# Mutations in a minibinder against ABCG3

The target is ABC transporter G family member 3 (ABCG3) from Arabidopsis thaliana.

Target sequence: IAWKDLTVTMKGKRKYSDKVVKSSNGYAFPGTMTVIMGPAKSGKSTLLRALAGRLPPSAKMYGEVFVNGSKSHMPYGSYGFVERETQLIGSLTVREFLYYSALLQLPGFLFQKRSVVEDAIQAMSLSDYANKLIGGHCYMKGLRSGERRRVSIARELVMRPHILFIDEPLYHLDSVSALLMMVTLKKLASMGCTLVFTIYQSSTEVFGLFDRICLLSNGNTLFFGETLACLQHFSNAGFPCPI

Starting binder sequence: SPEEALEDLQELARKIMRLTHELWRALLLAKQGDPEEALRKIEDLERKIEELEDEIGKYSPLRAKYLREEVEKLREMIEYIRKLIEELLRE

Folding the sequences together gives this model.
Amino acid sequence: IAWKDLTVTMKGKRKYSDKVVKSSNGYAFPGTMTVIMGPAKSGKSTLLRALAGRLPPSAKMYGEVFVNGSKSHMPYGSYGFVERETQLIGSLTVREFLYYSALLQLPGFLFQKRSVVEDAIQAMSLSDYANKLIGGHCYMKGLRSGERRRVSIARELVMRPHILFIDEPLYHLDSVSALLMMVTLKKLASMGCTLVFTIYQSSTEVFGLFDRICLLSNGNTLFFGETLACLQHFSNAGFPCPI
Amino acid sequence: SPEEALEDLQELARKIMRLTHELWRALLLAKQGDPEEALRKIEDLERKIEELEDEIGKYSPLRAKYLREEVEKLREMIEYIRKLIEELLRE
């Protein structure tokens, strides 16, 4: 996927439209992790949604998005998109939740979806949790935030997407869970899934796992390139990397 | 006793879990070619939910808050799945 001169405006409370993303350019190669980084209100979630074709009705997109060299709007359901906060069903086990999610989304060959469910469980390192309740409150104890986040991603994997967009995969995770998530996503990408996701901030260990970085501030792309080039770019300018 | 009340609330949570499974089994039945029987199961499920809401209503709103939230989520899922099954019947 690639984007060129991508600008997104949002209808504000005032009469004028605010430019949330300003003339952004970038690309994600197949089987790689491309990370959109920036502070709050940098435009990273808006850029992610623009690439996925998930902008709200109040937003306008200008510029071009290319998928495999063709101008296209990615249809809803053709690719995976994982929201920052995902509603899980606490009364189901992990396996049950993934099976019923596949059942809802795949009206064709439904009964053969056991393999896609088991593959998603394995890919997200959920094998030890597959028969546990998702839970989520004091009367139905269940998974911790790291496992819950991996389940939310696994739900999208049952569709076997080629491109997976994830809004803040590390949201509310401790440092150990965050590292496990990134190692897991790196392995997923190496198996052929193209990953594009947003990150507010990362540790040095997590940062080293990214293939490519799109650094945003106030809607402007400050840097786009390989991770090592990002570090060299800011070091050569005499400033520490702002992430 | 407080311990008996907690155990009762945990049993209500398990009832919510069983009703959730009944809902998904109804959806599976509809997709396997029997949406009319699936709707009958949905109607039976709605009756069971009303009974469950009455049982939850015997506890203070604070103690039963999470159970009420879970039942509301279940009702929303039922309405969504009912509409899906009704569309299957119209085809």

All structures and effects on binding described here are computed predictions, not laboratory measurements.

1. What happens when A13M lengthens a small side chain on the binder's first helix? The variant ranks worse than the start, which remains the best design so far. Neither can be placed on the target with confidence, so there are no reliable contacts to explain the difference.

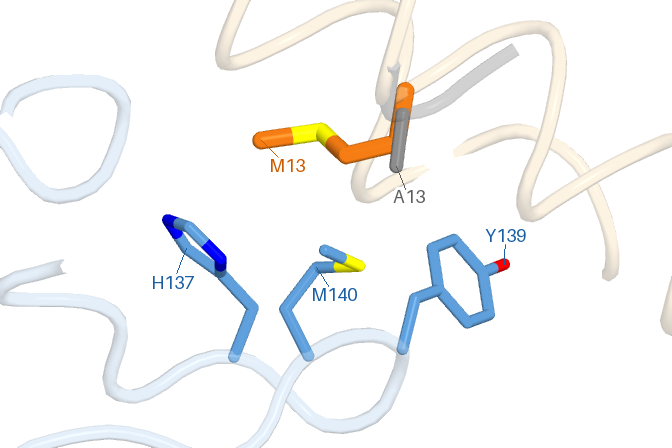
A13M near target H137, Y139 and M140, with the old side chain in gray, the new one in orange and target residues in blue. Only one of the repeated predictions is pictured each time, with dashes for its possible hydrogen bonds; some don't hold up in repeat predictions, and the text doesn't count them.

2. How does Y66S, which trades a ring on the third helix for a short polar side chain, fare? The prediction is about level with the start, and the mutation is set aside. The binder's placement stays uncertain, so this says little about what position 66 prefers.

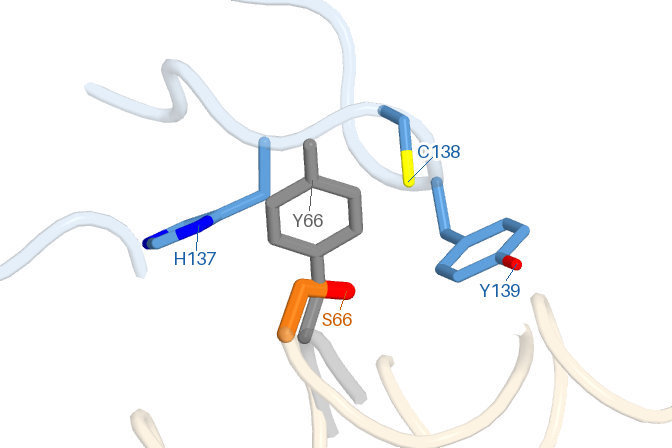
Y66S with target residues H137, C138 and Y139.

3. What comes of W24F, a swap of one aromatic residue for another on the first helix? It brings a large predicted gain and gives the new best design so far. The binder now takes a definite position, with F24 nestled against target I89, L92 and Y100. This hydrophobic patch probably fits a phenyl ring more easily than the bulkier indole, though there are no dependable tryptophan contacts to compare.

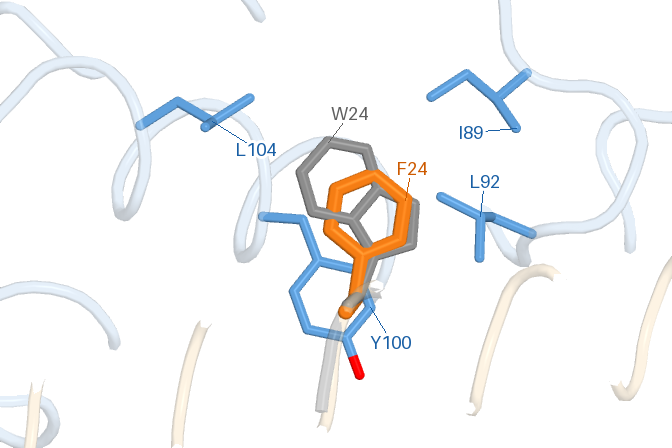
W24F among target residues I89, L92, Y100 and L104.

4. With F24 in place, what does M17K do by adding a positive charge to the first helix? Predicted affinity hardly moves, and methionine stays. M17 rests against target S91 and L133, whereas lysine keeps S91, leaves L133 and forms a salt bridge with target E96. The new charge pair may roughly repay the lost hydrophobic contact.

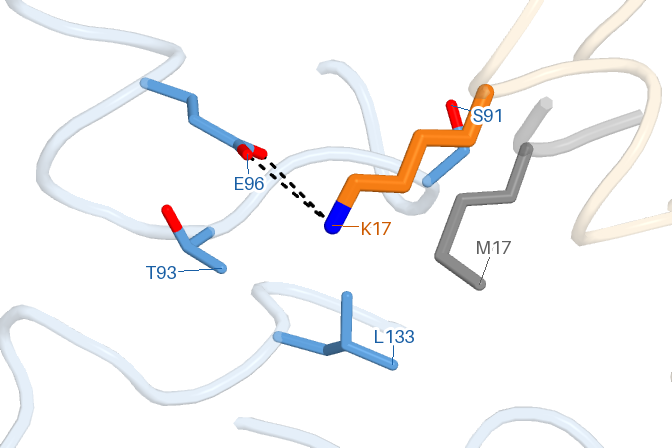
M17K beside target S91, T93, E96 and L133.

5. Does it matter if T20V replaces a hydroxyl with a methyl, one turn along the helix? The variant comes out behind in the prediction and is dropped. Both side chains lie against target loop residues S91 and L92, so the local contacts offer no clear cause. Elsewhere, binder A13, L28 and Y66 part from target Y139, L110 and C138 respectively, which suggests a shift in how the binder sits.

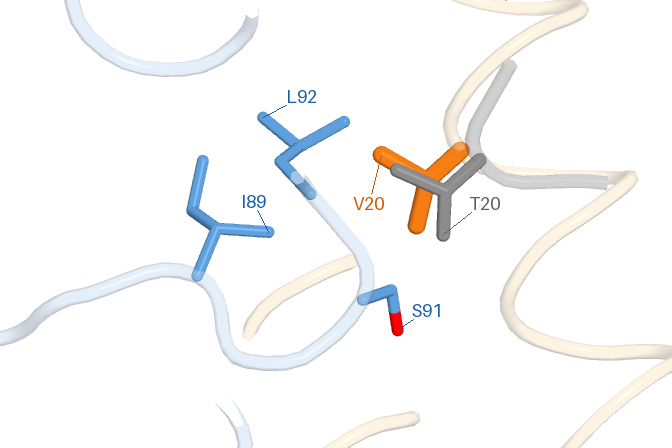
T20V with target residues I89, S91 and L92.

6. What about M17V, which makes that side chain short and branched? It ranks about the same and is not kept. Valine still meets target S91 but no longer reaches L133. Binder A13 and I16 pick up target M140, and T20 gains a hydrogen bond to S91, while binder H21, L28 and K31 give up some packing. These changes plausibly cancel.

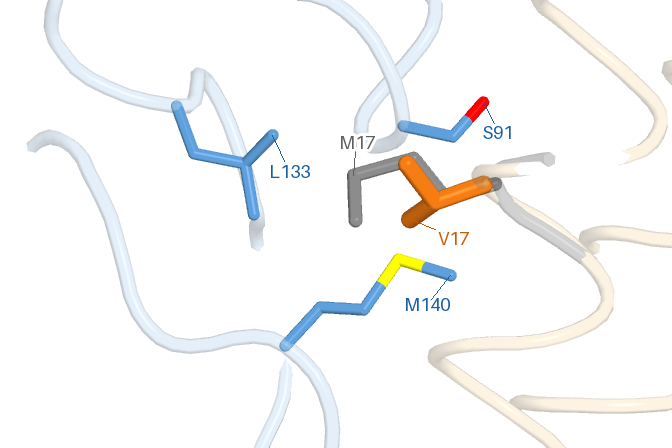
M17V near target S91, L133 and M140.

7. And M17I, branched like valine but one carbon larger? This mutation ranks better and joins F24 in the best design so far. Compared with methionine, isoleucine keeps target S91 and exchanges L133 for M140, which binder A13, I16 and E70 now touch too. Valine also drew A13 and I16 to M140, so the advantage may lie in isoleucine reaching that hydrophobic side chain itself.

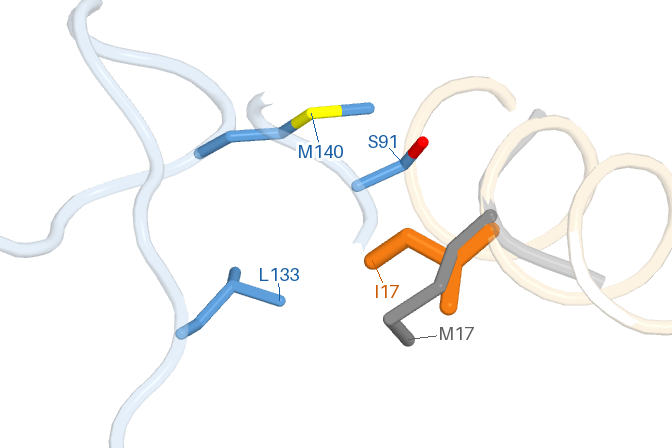
M17I near target S91, L133 and M140.

8. How does the complex respond when K31M removes a charge near the end of the first helix? The predicted loss is large, so lysine stays. K31 lies along target L103 and donates a hydrogen bond to its backbone. Methionine preserves the packing but cannot supply that bond. The bond may hold the helix in register, since binder I17, T20 and F24 also lose touch with target M140, S91 and I89 respectively.

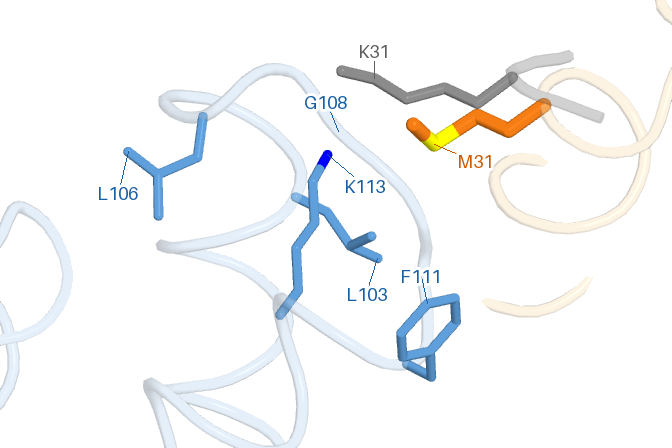
K31M with target residues L103, L106, G108, F111 and K113.

9. What follows when H21L puts a hydrophobic residue midway along the first helix? The design ranks far worse and is discarded. H21 touches target E96 and forms a hydrogen bond with it, while the leucine variant has no reliable placement at all. A likely reason is that leucine leaves the carboxylate without a polar partner.

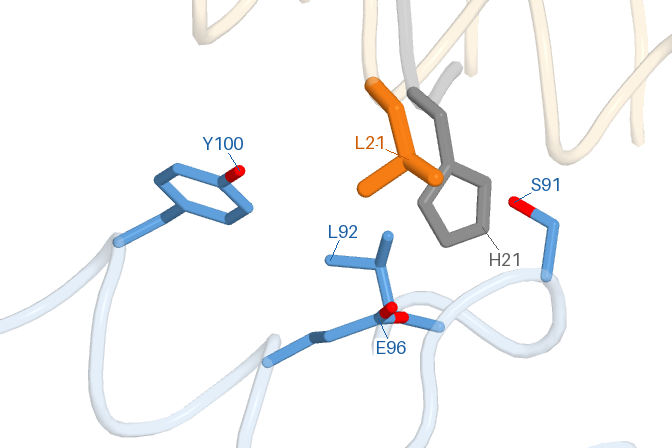
H21L beside target S91, L92, E96 and Y100.

10. Where does H21Q, with a neutral amide at the same position, land? It is roughly tied with the best design so far, and histidine is retained. Glutamine only grazes target E96, and binder F24 loses target I89, but binder L28 gains target Y99 and L103. A polar residue seems tolerable here even without the hydrogen bond, perhaps helped by that added packing.

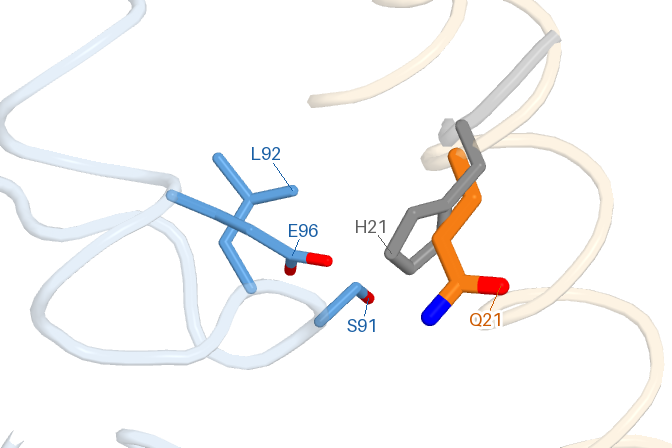
H21Q beside target S91, L92 and E96.

11. What if the mutation is H21R, longer and positively charged? It comes out ahead in the prediction and is carried forward with I17 and F24. Arginine still leans on target E96, but a salt bridge replaces histidine's hydrogen bond. With no contacts changing elsewhere, charge pairing is the most likely source of the gain.

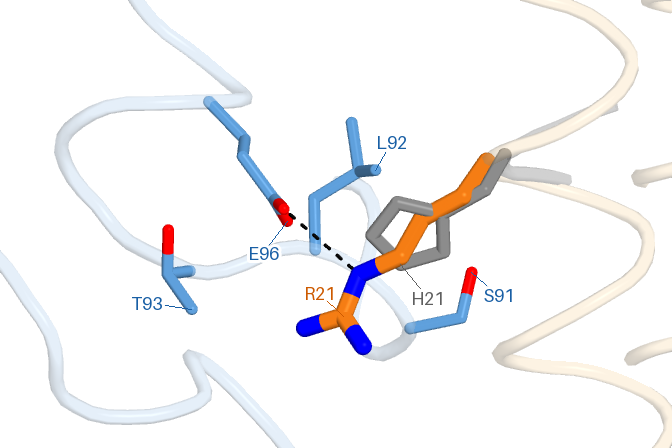
H21R beside target S91, L92, T93 and E96.

12. How does T20Y, which brings a large ring to the target's loop, compare? Predicted affinity is far lower, and threonine stays. In the best design so far, T20 touches target S91 and L92 and forms a hydrogen bond with S91. Tyrosine extends to target I89 but gives up that bond. Binder A13 and I16 lose target Y139 and M140 respectively, and binder E70 moves its hydrogen bond from target H137 to S91, as though the ring displaces its neighbours.

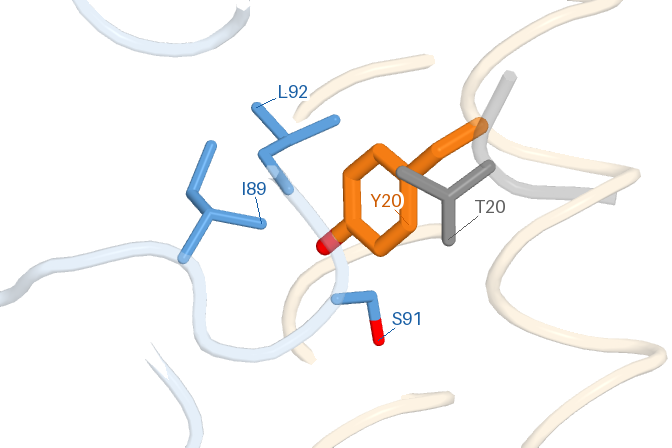
T20Y with target residues I89, S91 and L92.

13. What does T20V do now that I17 and R21 are present? It is predicted to destabilize the complex greatly and is again dropped. The binder no longer settles convincingly on the target. Valine matches threonine's size but cannot make its hydrogen bond to target S91. That bond was absent from the design mutated in round 5, which may explain why the predicted penalty is larger here.

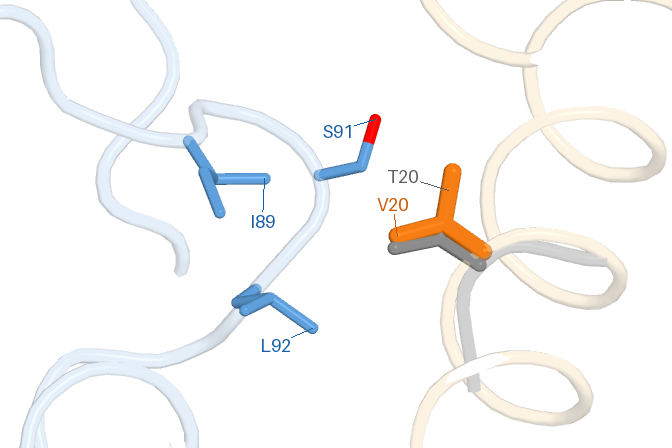
T20V with target residues I89, S91 and L92.

14. What is the effect of I16Q, a change from hydrophobic to polar on the first helix? It falls far behind in the prediction, so isoleucine stays. I16 sits against target M140, whereas glutamine instead forms hydrogen bonds with target S91 and H137. Binder A13 also loses target Y139 and M140. The new polar bonds apparently do not make up for the disturbed hydrophobic cluster.

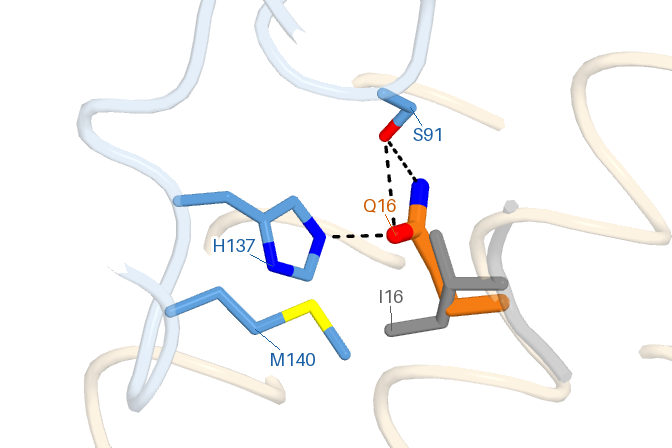
I16Q near target S91, H137 and M140.

The best design overall carries M17I, H21R and W24F. It ranks far better than the start, and its interface is predicted with moderate confidence.

Final binder sequence: SPEEALEDLQELARKIIRLTRELFRALLLAKQGDPEEALRKIEDLERKIEELEDEIGKYSPLRAKYLREEVEKLREMIEYIRKLIEELLRE

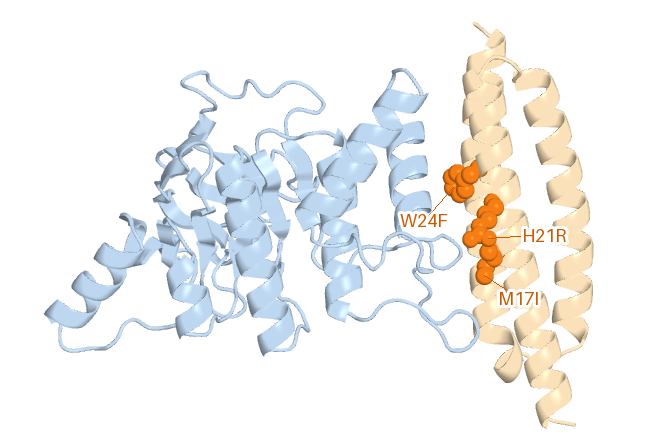
The whole final complex, with the target in pale blue, the binder in pale orange and the side chains that differ from the start as orange spheres.

So what does this target want from a binder? The predictions favor a first helix that mixes well-fitted hydrophobic residues with specific polar ones. Phenylalanine at 24 suits the target patch of I89, L92 and Y100, and isoleucines at 16 and 17 cover target M140. Position 20 does best with a small hydroxyl-bearing residue for target S91, position 21 with arginine for target E96, and position 31 with a long hydrogen bond donor for the backbone of target L103. On the third helix, Y66, L67 and E70 meet the target loop from H137 to M140, though these rounds do not establish their preferences.

The predictions disfavor extra bulk in the form of methionine at 13, tyrosine at 20 or tryptophan at 24. They also argue against glutamine at 16, and against nonpolar replacements at 20, 21 and 31.